The target was a gamma-glutamylcyclotransferase family protein from Poseidonibacter lekithochrous: MKNIAILVYGSLINKDELIGEGVDISSCTPVVLEGFKREFSQKSQRPIYLGSNKAVLTVIKDKNSFCNAILVPNIKEKDLEVLDHREAGYNRVKVSLDSLNFKYQALNEKIDEVYIYLGKDEFYDTSLVPIPKYLDICLKGASSWDEQFYNDFLKTTFTQEKSLKESIK

The starting design was an 85-residue minibinder: MTPLLRALREMWALLRAAVDAHDGRFSDEQKAEAVRLKDRGDRYAEDNPDDEALRPFADEVYDFFLDLAARTGILFAELGIHNFF

Folding the sequences together gives this model.
Amino acid sequence: MKNIAILVYGSLINKDELIGEGVDISSCTPVVLEGFKREFSQKSQRPIYLGSNKAVLTVIKDKNSFCNAILVPNIKEKDLEVLDHREAGYNRVKVSLDSLNFKYQALNEKIDEVYIYLGKDEFYDTSLVPIPKYLDICLKGASSWDEQFYNDFLKTTFTQEKSLKESIK
Amino acid sequence: MTPLLRALREMWALLRAAVDAHDGRFSDEQKAEAVRLKDRGDRYAEDNPDDEALRPFADEVYDFFLDLAARTGILFAELGIHNFF
């Protein structure tokens, strides 16, 4: 059976959100994703964030960038269809396993396909600032994996062309 | 009615259906808090607030549902709120 994985890089790195979605946390692997830049530059299409003129996270392709993420394995093909509908502001893109650096821990499962959700161009706006609640969810999520993952999250997440590490100081 | 207020009201209707379908899986305290949040949401609806004014309340509702799912073991999809996060 094909083992499909997704890379989550925003609020879904929060373990409570993953658990609420039915994900087995013990099966997830923190990774570094090469060739992508994570930014607070996406207008959200999710009902809980509608009406905000502020941003949630997206990634853009950028050959000189990287960001850390959580690899969530054992995704059913029908669950990808559900995710596509829920991520209406994003396009699903296949990612090469060669783009993944297992910096934090070894991968203990065979993964056949990897996908990530890229924000659609029509919702992209680098002038926006983060939604405060969404940012809090992301920071708490990143910190729950380990200290190195959290520090990498701060260094590789951008708002208005500055990293969170620079912005928080 | 703003889009955020409409979404919150829909979430309460779905929560009520979930409580009915999963009777006994919610504590009396969880039910009481859900009622208090619903009553506050209804009062907001009377005032027709903009979404910026609703944001702190929406944040509380998010925390409530996240905690509810974690403590009951009921998934977001079973609560009917999957499409709101």

The binding site took in an acidic stretch of the target (D16, E17 and E21, with G20 and G22 alongside), a loop running from R46 through P47, I48, Y49 and L50 to S52, and the basic helix residues R86 and K133.

At the outset, binder P3, L4, R55, F84 and F85 met that loop. Binder D59, Y62 and D63, on helix 3, faced target K133, while binder Y62, L66, L75, F76 and H82 lay along the acidic stretch.

Every structure and every effect on binding described here came from computation, with nothing measured in an experiment. Each round made one or two replacements in the parent sequence, meaning the best design up to that point.

## Round 1: F76E

Replacing binder F76 with glutamate sharply reduced predicted binding. This loop phenylalanine had rested against target E17, G20 and E21, with a hydrogen bond between its backbone and that of G20. The variant could not be placed reliably on the target. Glutamate probably gave up the ring's packing while bringing a negative charge toward two acidic residues. F76 stayed.

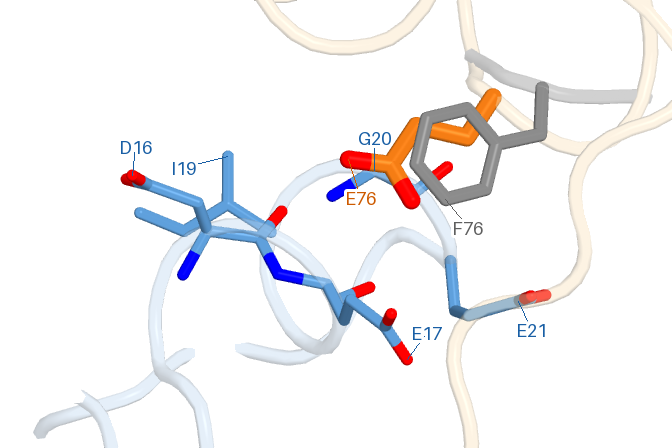
F76E laid onto the parent's pose, with the old side chain in gray, the new one in orange and target D16, E17, I19, G20 and E21 in blue. Only one of the repeated predictions is pictured each time, with dashes for its possible hydrogen bonds; the text follows the consensus of the predictions, so the two can differ.

## Round 2: R55K

R55K, in helix 3, came out far behind in the prediction. The arginine had hydrogen-bonded to the backbone of target I48 and L50, and with lysine no dependable binding arrangement emerged. Since both side chains are positive, the likely loss was arginine's branched guanidinium group, which can reach neighbouring backbone carbonyls at once.

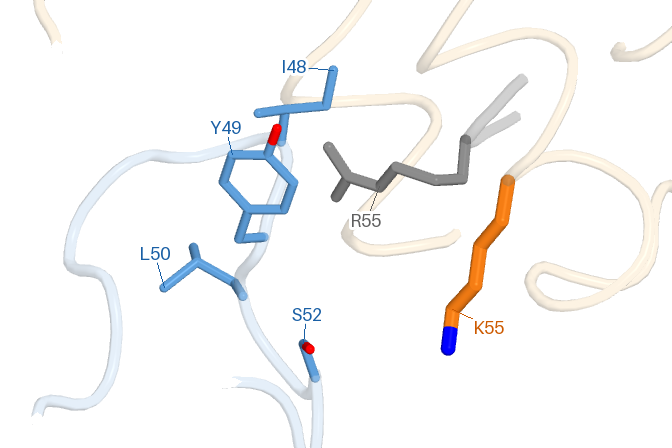
R55K beside target I48, Y49, L50 and S52.

## Round 3: L4F

With L4F in helix 1, the design ranked lower than the parent sequence. Leucine had nestled against target I48, whereas the variant's position on the target was uncertain. Phenylalanine is also hydrophobic, but its larger, flat ring may have fitted this spot less well.

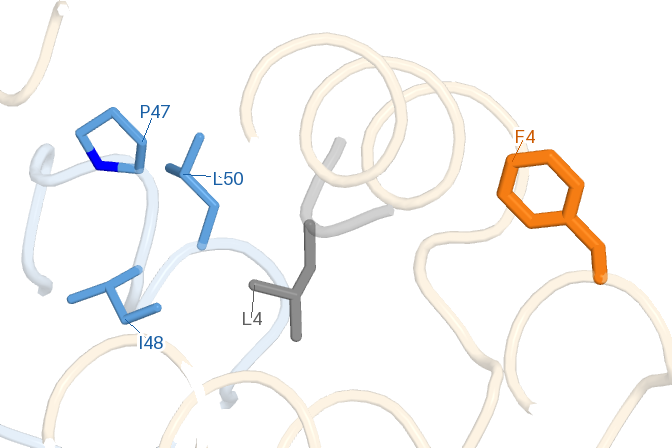
L4F overlaid on the parent's pose, near target P47, I48 and L50.

## Round 4: H82D

The loop replacement H82D improved predicted binding. Histidine had hydrogen-bonded to target E21 and R86 and leaned on R86. Aspartate made a salt bridge with R86 and a backbone hydrogen bond to it, and elsewhere binder Y62 picked up contact with target I48. These gains apparently outweighed having a negative charge close to target E21. H82D entered the parent sequence.

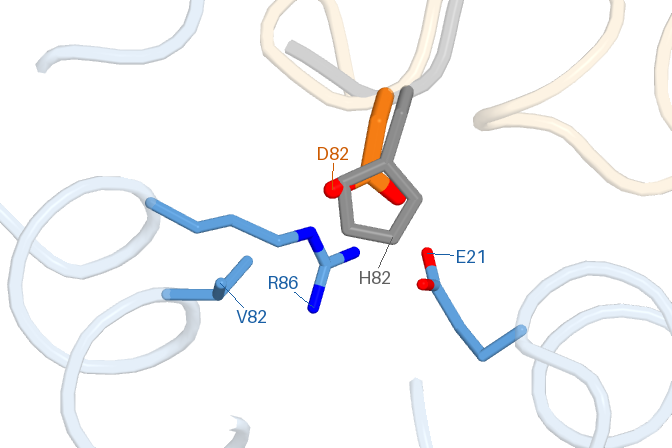
H82D with target E21, V82 and R86.

## Round 5: D63E and L75I

Together, D63E and L75I gave a design expected to be a much weaker binder. Binder D63 had formed a salt bridge with target K133, and L75, in a binder loop, had sat against target G22. The variant had no trustworthy placement. Both replacements preserved chemical character, which suggests that length or branching mattered, though either could have been responsible. Neither was kept.

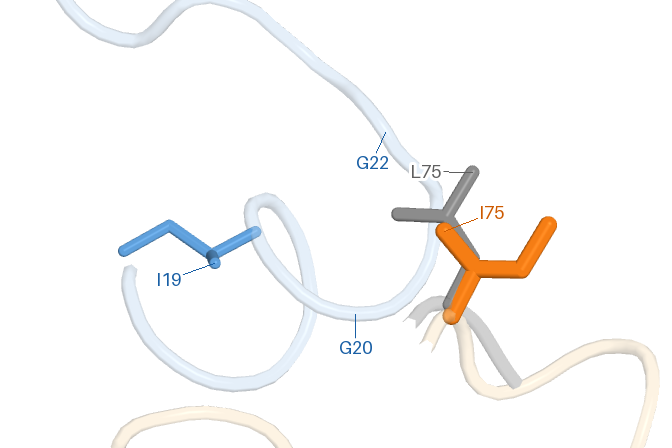
L75I superimposed on the parent's pose, by target I19, G20 and G22.

## Round 6: A58Y and D63N

The helix 3 pair A58Y and D63N ranked far lower. Binder A58 had only grazed target I48, while D63 had paired with target K133, and after the change the binding geometry was unresolved. Tyrosine may have been too bulky, or neutral asparagine may have been a poor partner for lysine. The round could not separate these explanations.

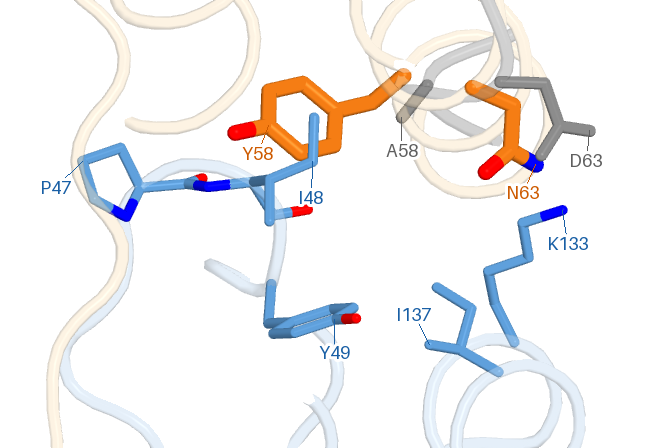
A58Y and D63N laid onto the parent's pose, with target P47, I48, Y49, K133 and I137.

## Round 7: D59Y

D59Y, also in helix 3, came out ahead in the prediction. Aspartate had touched target K133 without forming a salt bridge. Tyrosine kept that contact and reached target I48 and Y49 as well, while binder R55 gained contact with target S52. A broad aromatic ring seems to have suited the space between the hydrophobic loop residues and the lysine. D59Y was carried forward alongside H82D.

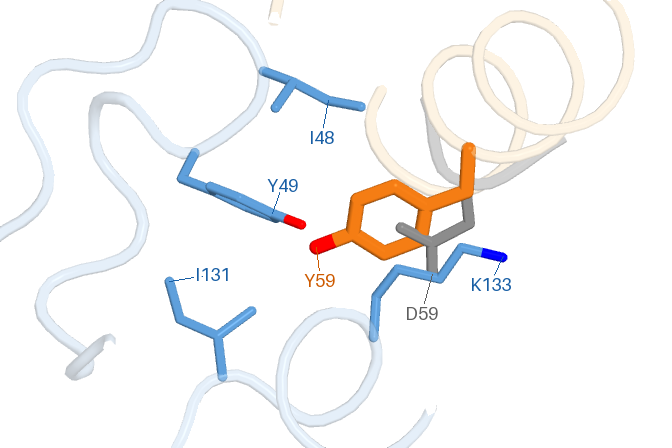
D59Y among target I48, Y49, I131 and K133.

## Round 8: L75D and F84L

Predicted binding fell steeply with the loop replacements L75D and F84L. In the parent sequence, L75 lay against target G22, and F84 only brushed target R46, P47 and I48. No convincing complex was found for the variant. Putting a charge against glycine, which has no side chain to compensate it, was a plausible cost, but losing the aromatic ring could also have contributed.

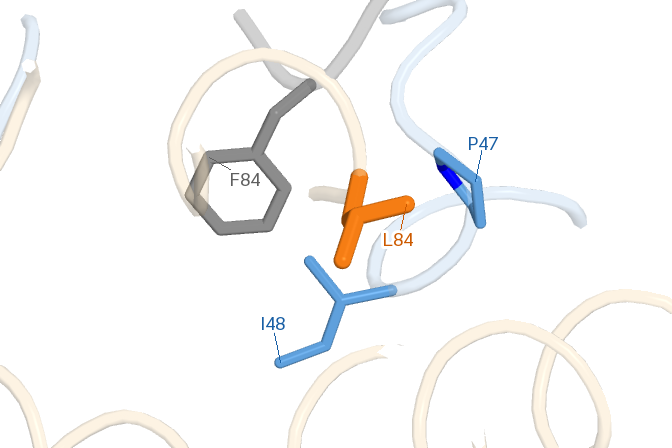
F84L next to target P47 and I48.

## Round 9: L4T

L4T left the design far behind in the prediction. Leucine's contact with target I48 gave way to an uncertain placement, perhaps because threonine is shorter and more polar. Taken with L4F, the result suggested that this position needed both leucine's hydrophobicity and something close to its shape.

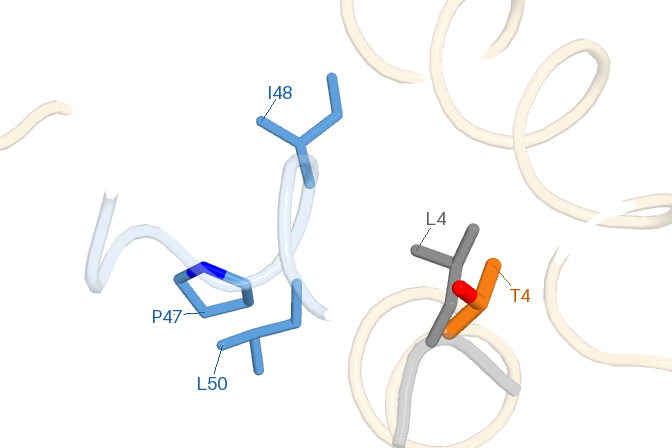
L4T set on the parent's pose, alongside target P47, I48 and L50.

## Round 10: P49D

After P49D in a binder loop, predicted binding was essentially unchanged. Neither proline nor aspartate made lasting contact with the target, which probably explains why the added charge mattered so little. The parent sequence retained proline.

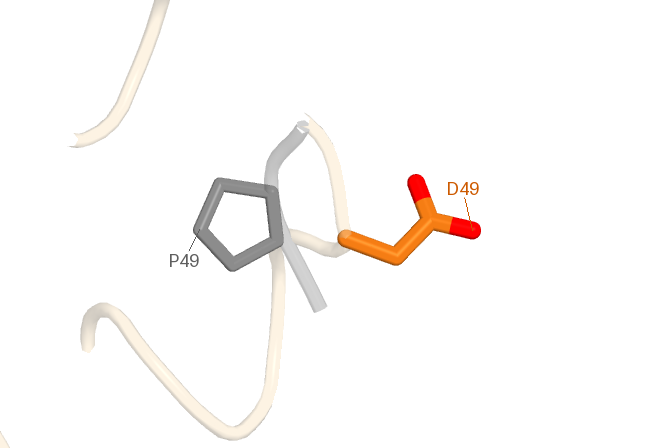
P49D with the earlier binder laid onto the new pose and no target residue near enough to draw.

## Round 11: F65Y

F65Y ranked about level with the parent sequence. Although it belonged to helix 3, this position did not steadily engage the target with either ring, so the extra hydroxyl had no evident partner there. The replacement was not adopted.

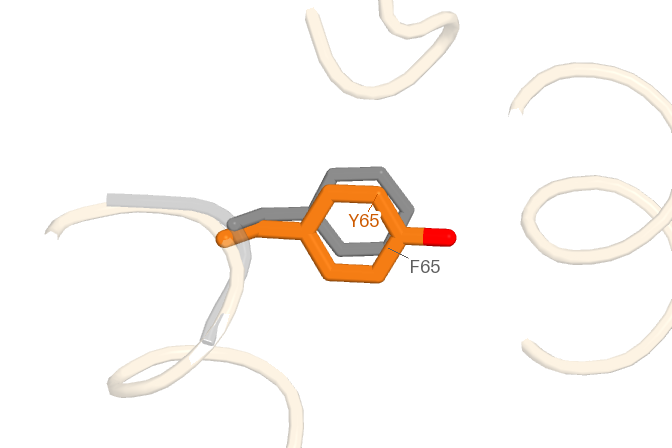
F65Y, with no target residue close enough to show.

## Round 12: G41E and L66K

The design carrying G41E and L66K was expected to be a stronger binder. Position 41, in helix 2, had no stable target contact before or after. In helix 3, L66 had rested on target D16 and E17, and lysine kept the E17 contact while adding a salt bridge to it.

The binder also shifted. Its N83 gained a hydrogen bond to target E17, and its F85 reached target V8 and E87, while its Y62 lost a hydrogen bond to target E17 and contact with K133 and I137. A positive charge facing the acidic stretch is an appealing explanation, but neither replacement was tested alone. Both joined the parent sequence.

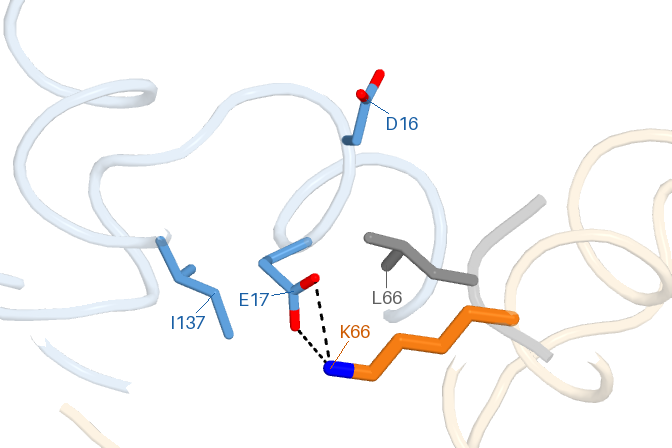
L66K with target D16, E17 and I137.

## Round 13: A17E

A17E, in binder helix 1, greatly reduced predicted binding. Neither side chain held a contact with the target, so direct interactions did not explain the drop. The binder did move, reversing the contact changes at Y62, N83 and F85 from the previous round. Glutamate may have disturbed the binder's own packing, and alanine was retained.

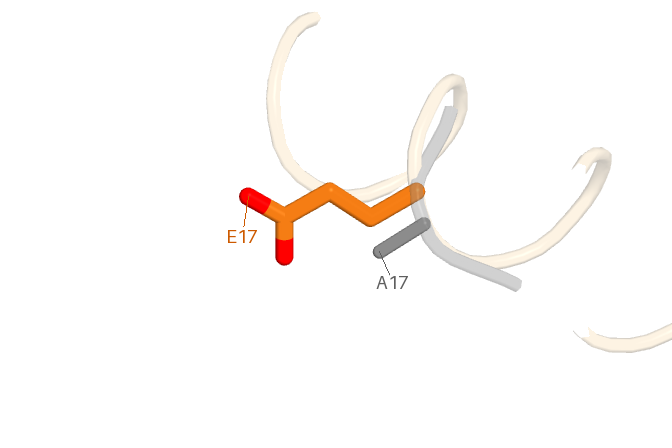
Binder replacement A17E, with no target residue within drawing range.

## Round 14: N83R

The loop variant N83R ranked far below the parent sequence. Asparagine had hydrogen-bonded to target E17, touched E21 and made a backbone hydrogen bond to R46. Arginine merely skimmed target R46 and P47.

As the binder shifted, its A7 lost target P47, its F85 lost target V8 and E87, and its D82 approached the like charge of target E21, although binder Y62 regained target E17 and I137. The long arginine probably could not fit where the compact amide had.

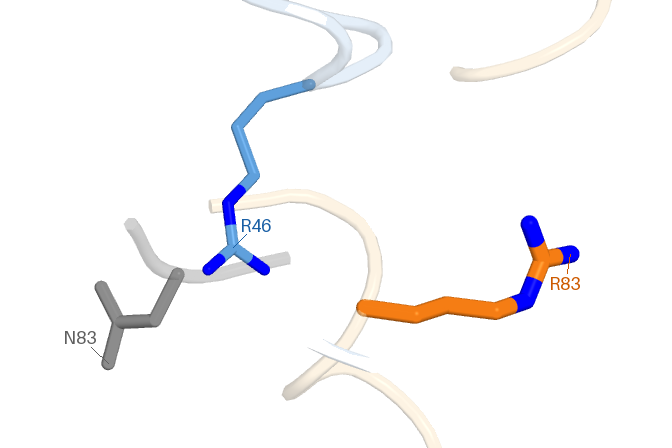
N83R near target R46, with the earlier binder overlaid on the new pose.

## Round 15: L14A

Trimming binder L14 to alanine improved predicted binding. This helix 1 position had no consistent contact with the target in either form, and the contacts offered no explanation for the gain. A subtle change in how the binder's helices settled together was one possibility. L14A became part of the parent sequence.

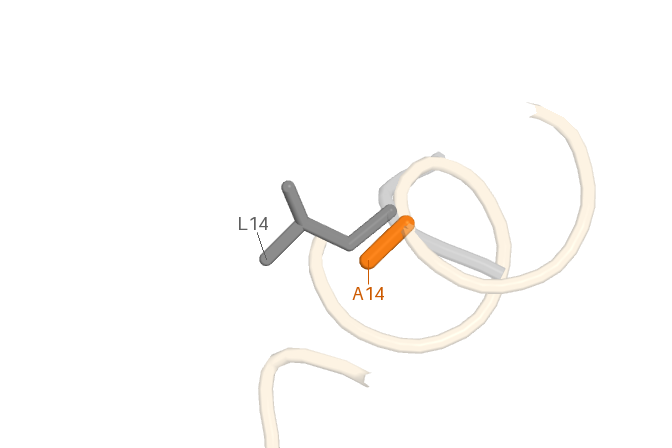
L14A, with no target residue near enough to appear.

## Round 16: R55M and L75T

Combining R55M with L75T put the design far behind in the prediction. Methionine touched target G51 and S52 but lacked arginine's hydrogen bonds to the I48 and L50 backbone and its contact with Y49. Threonine only grazed target G20 and G22, where leucine had sat against G22. Either loss could have mattered, though the first echoed the poor result of R55K. Both replacements were dropped.

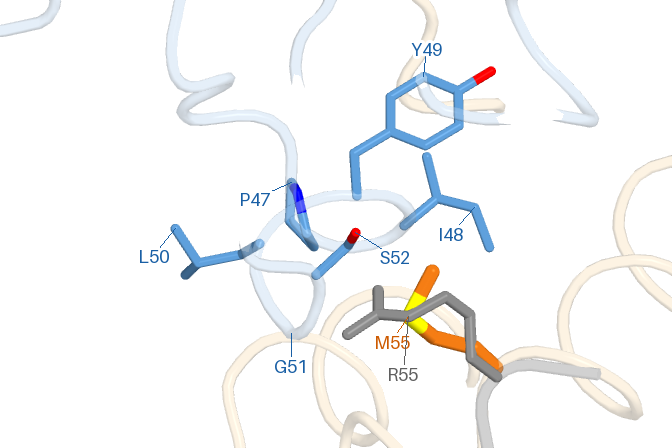
R55M along target residues P47 to S52.

## Round 17: F76L

With F76L, the design was expected to be a much weaker binder. Leucine preserved the backbone hydrogen bond and packing with target G20 but no longer reached E17 or E21. Binder L75 also lost target G22, while binder N83 gained contact with target E21. As glutamate had fared poorly here too, the breadth of the phenylalanine ring seemed to matter beyond simple hydrophobicity.

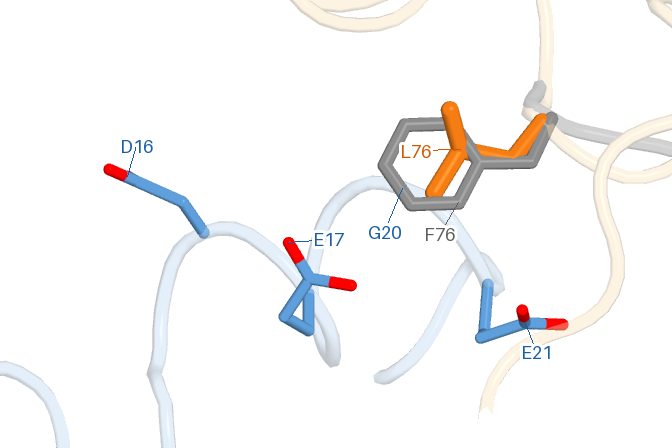
F76L against target D16, E17, G20 and E21.

## The final design

The best design overall was the one from round 15: MTPLLRALREMWAALRAAVDAHDGRFSDEQKAEAVRLKDREDRYAEDNPDDEALRPFAYEVYDFFKDLAARTGILFAELGIDNFF

It carried L14A, G41E, D59Y, L66K and H82D, ranked far higher than the starting design, and had a confidently predicted interface.

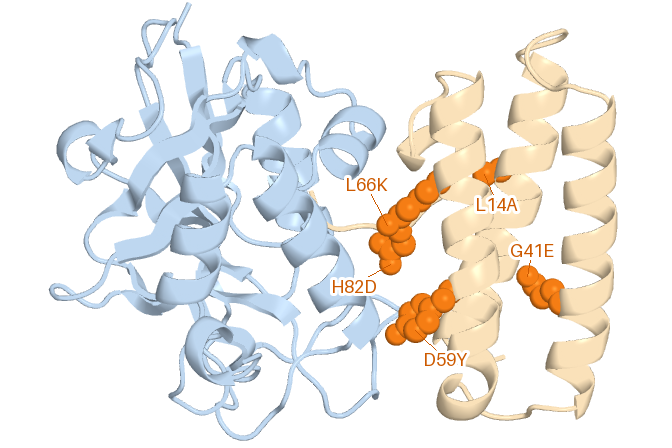
The final complex, with the target in pale blue, the binder in pale orange and the side chains that differ from the start as orange spheres.

## What this target wants from a binder

At the target's R46 to S52 loop, the predictions favored well-fitted packing combined with backbone recognition. That meant leucine at binder position 4 against target I48, arginine at 55 bonding to the backbone of target I48 and L50, and tyrosine at 59 spanning target I48, Y49 and K133.

Along the acidic stretch, they favored a broad phenylalanine at binder position 76 and a compact asparagine at 83. Leucine at 75 covered target G22, though it was only ever replaced together with another residue. In the final model, binder F84 and F85 added aromatic packing around target L12, reaching Y90 and V23 respectively.

Complementary charges completed the interface. Binder D82 paired first with target R86 and, in the final model, with R46. Binder K66 paired with target E17 and binder D63 with target K133, although the evidence for those two came from double replacements.

The predictions argued against an acid or a smaller hydrophobic residue at binder position 76, lysine at 55, phenylalanine or threonine at 4, and arginine at 83. Away from the interface, they tolerated P49D and F65Y but preferred alanine to leucine at 14 and, by a wide margin, alanine to glutamate at 17.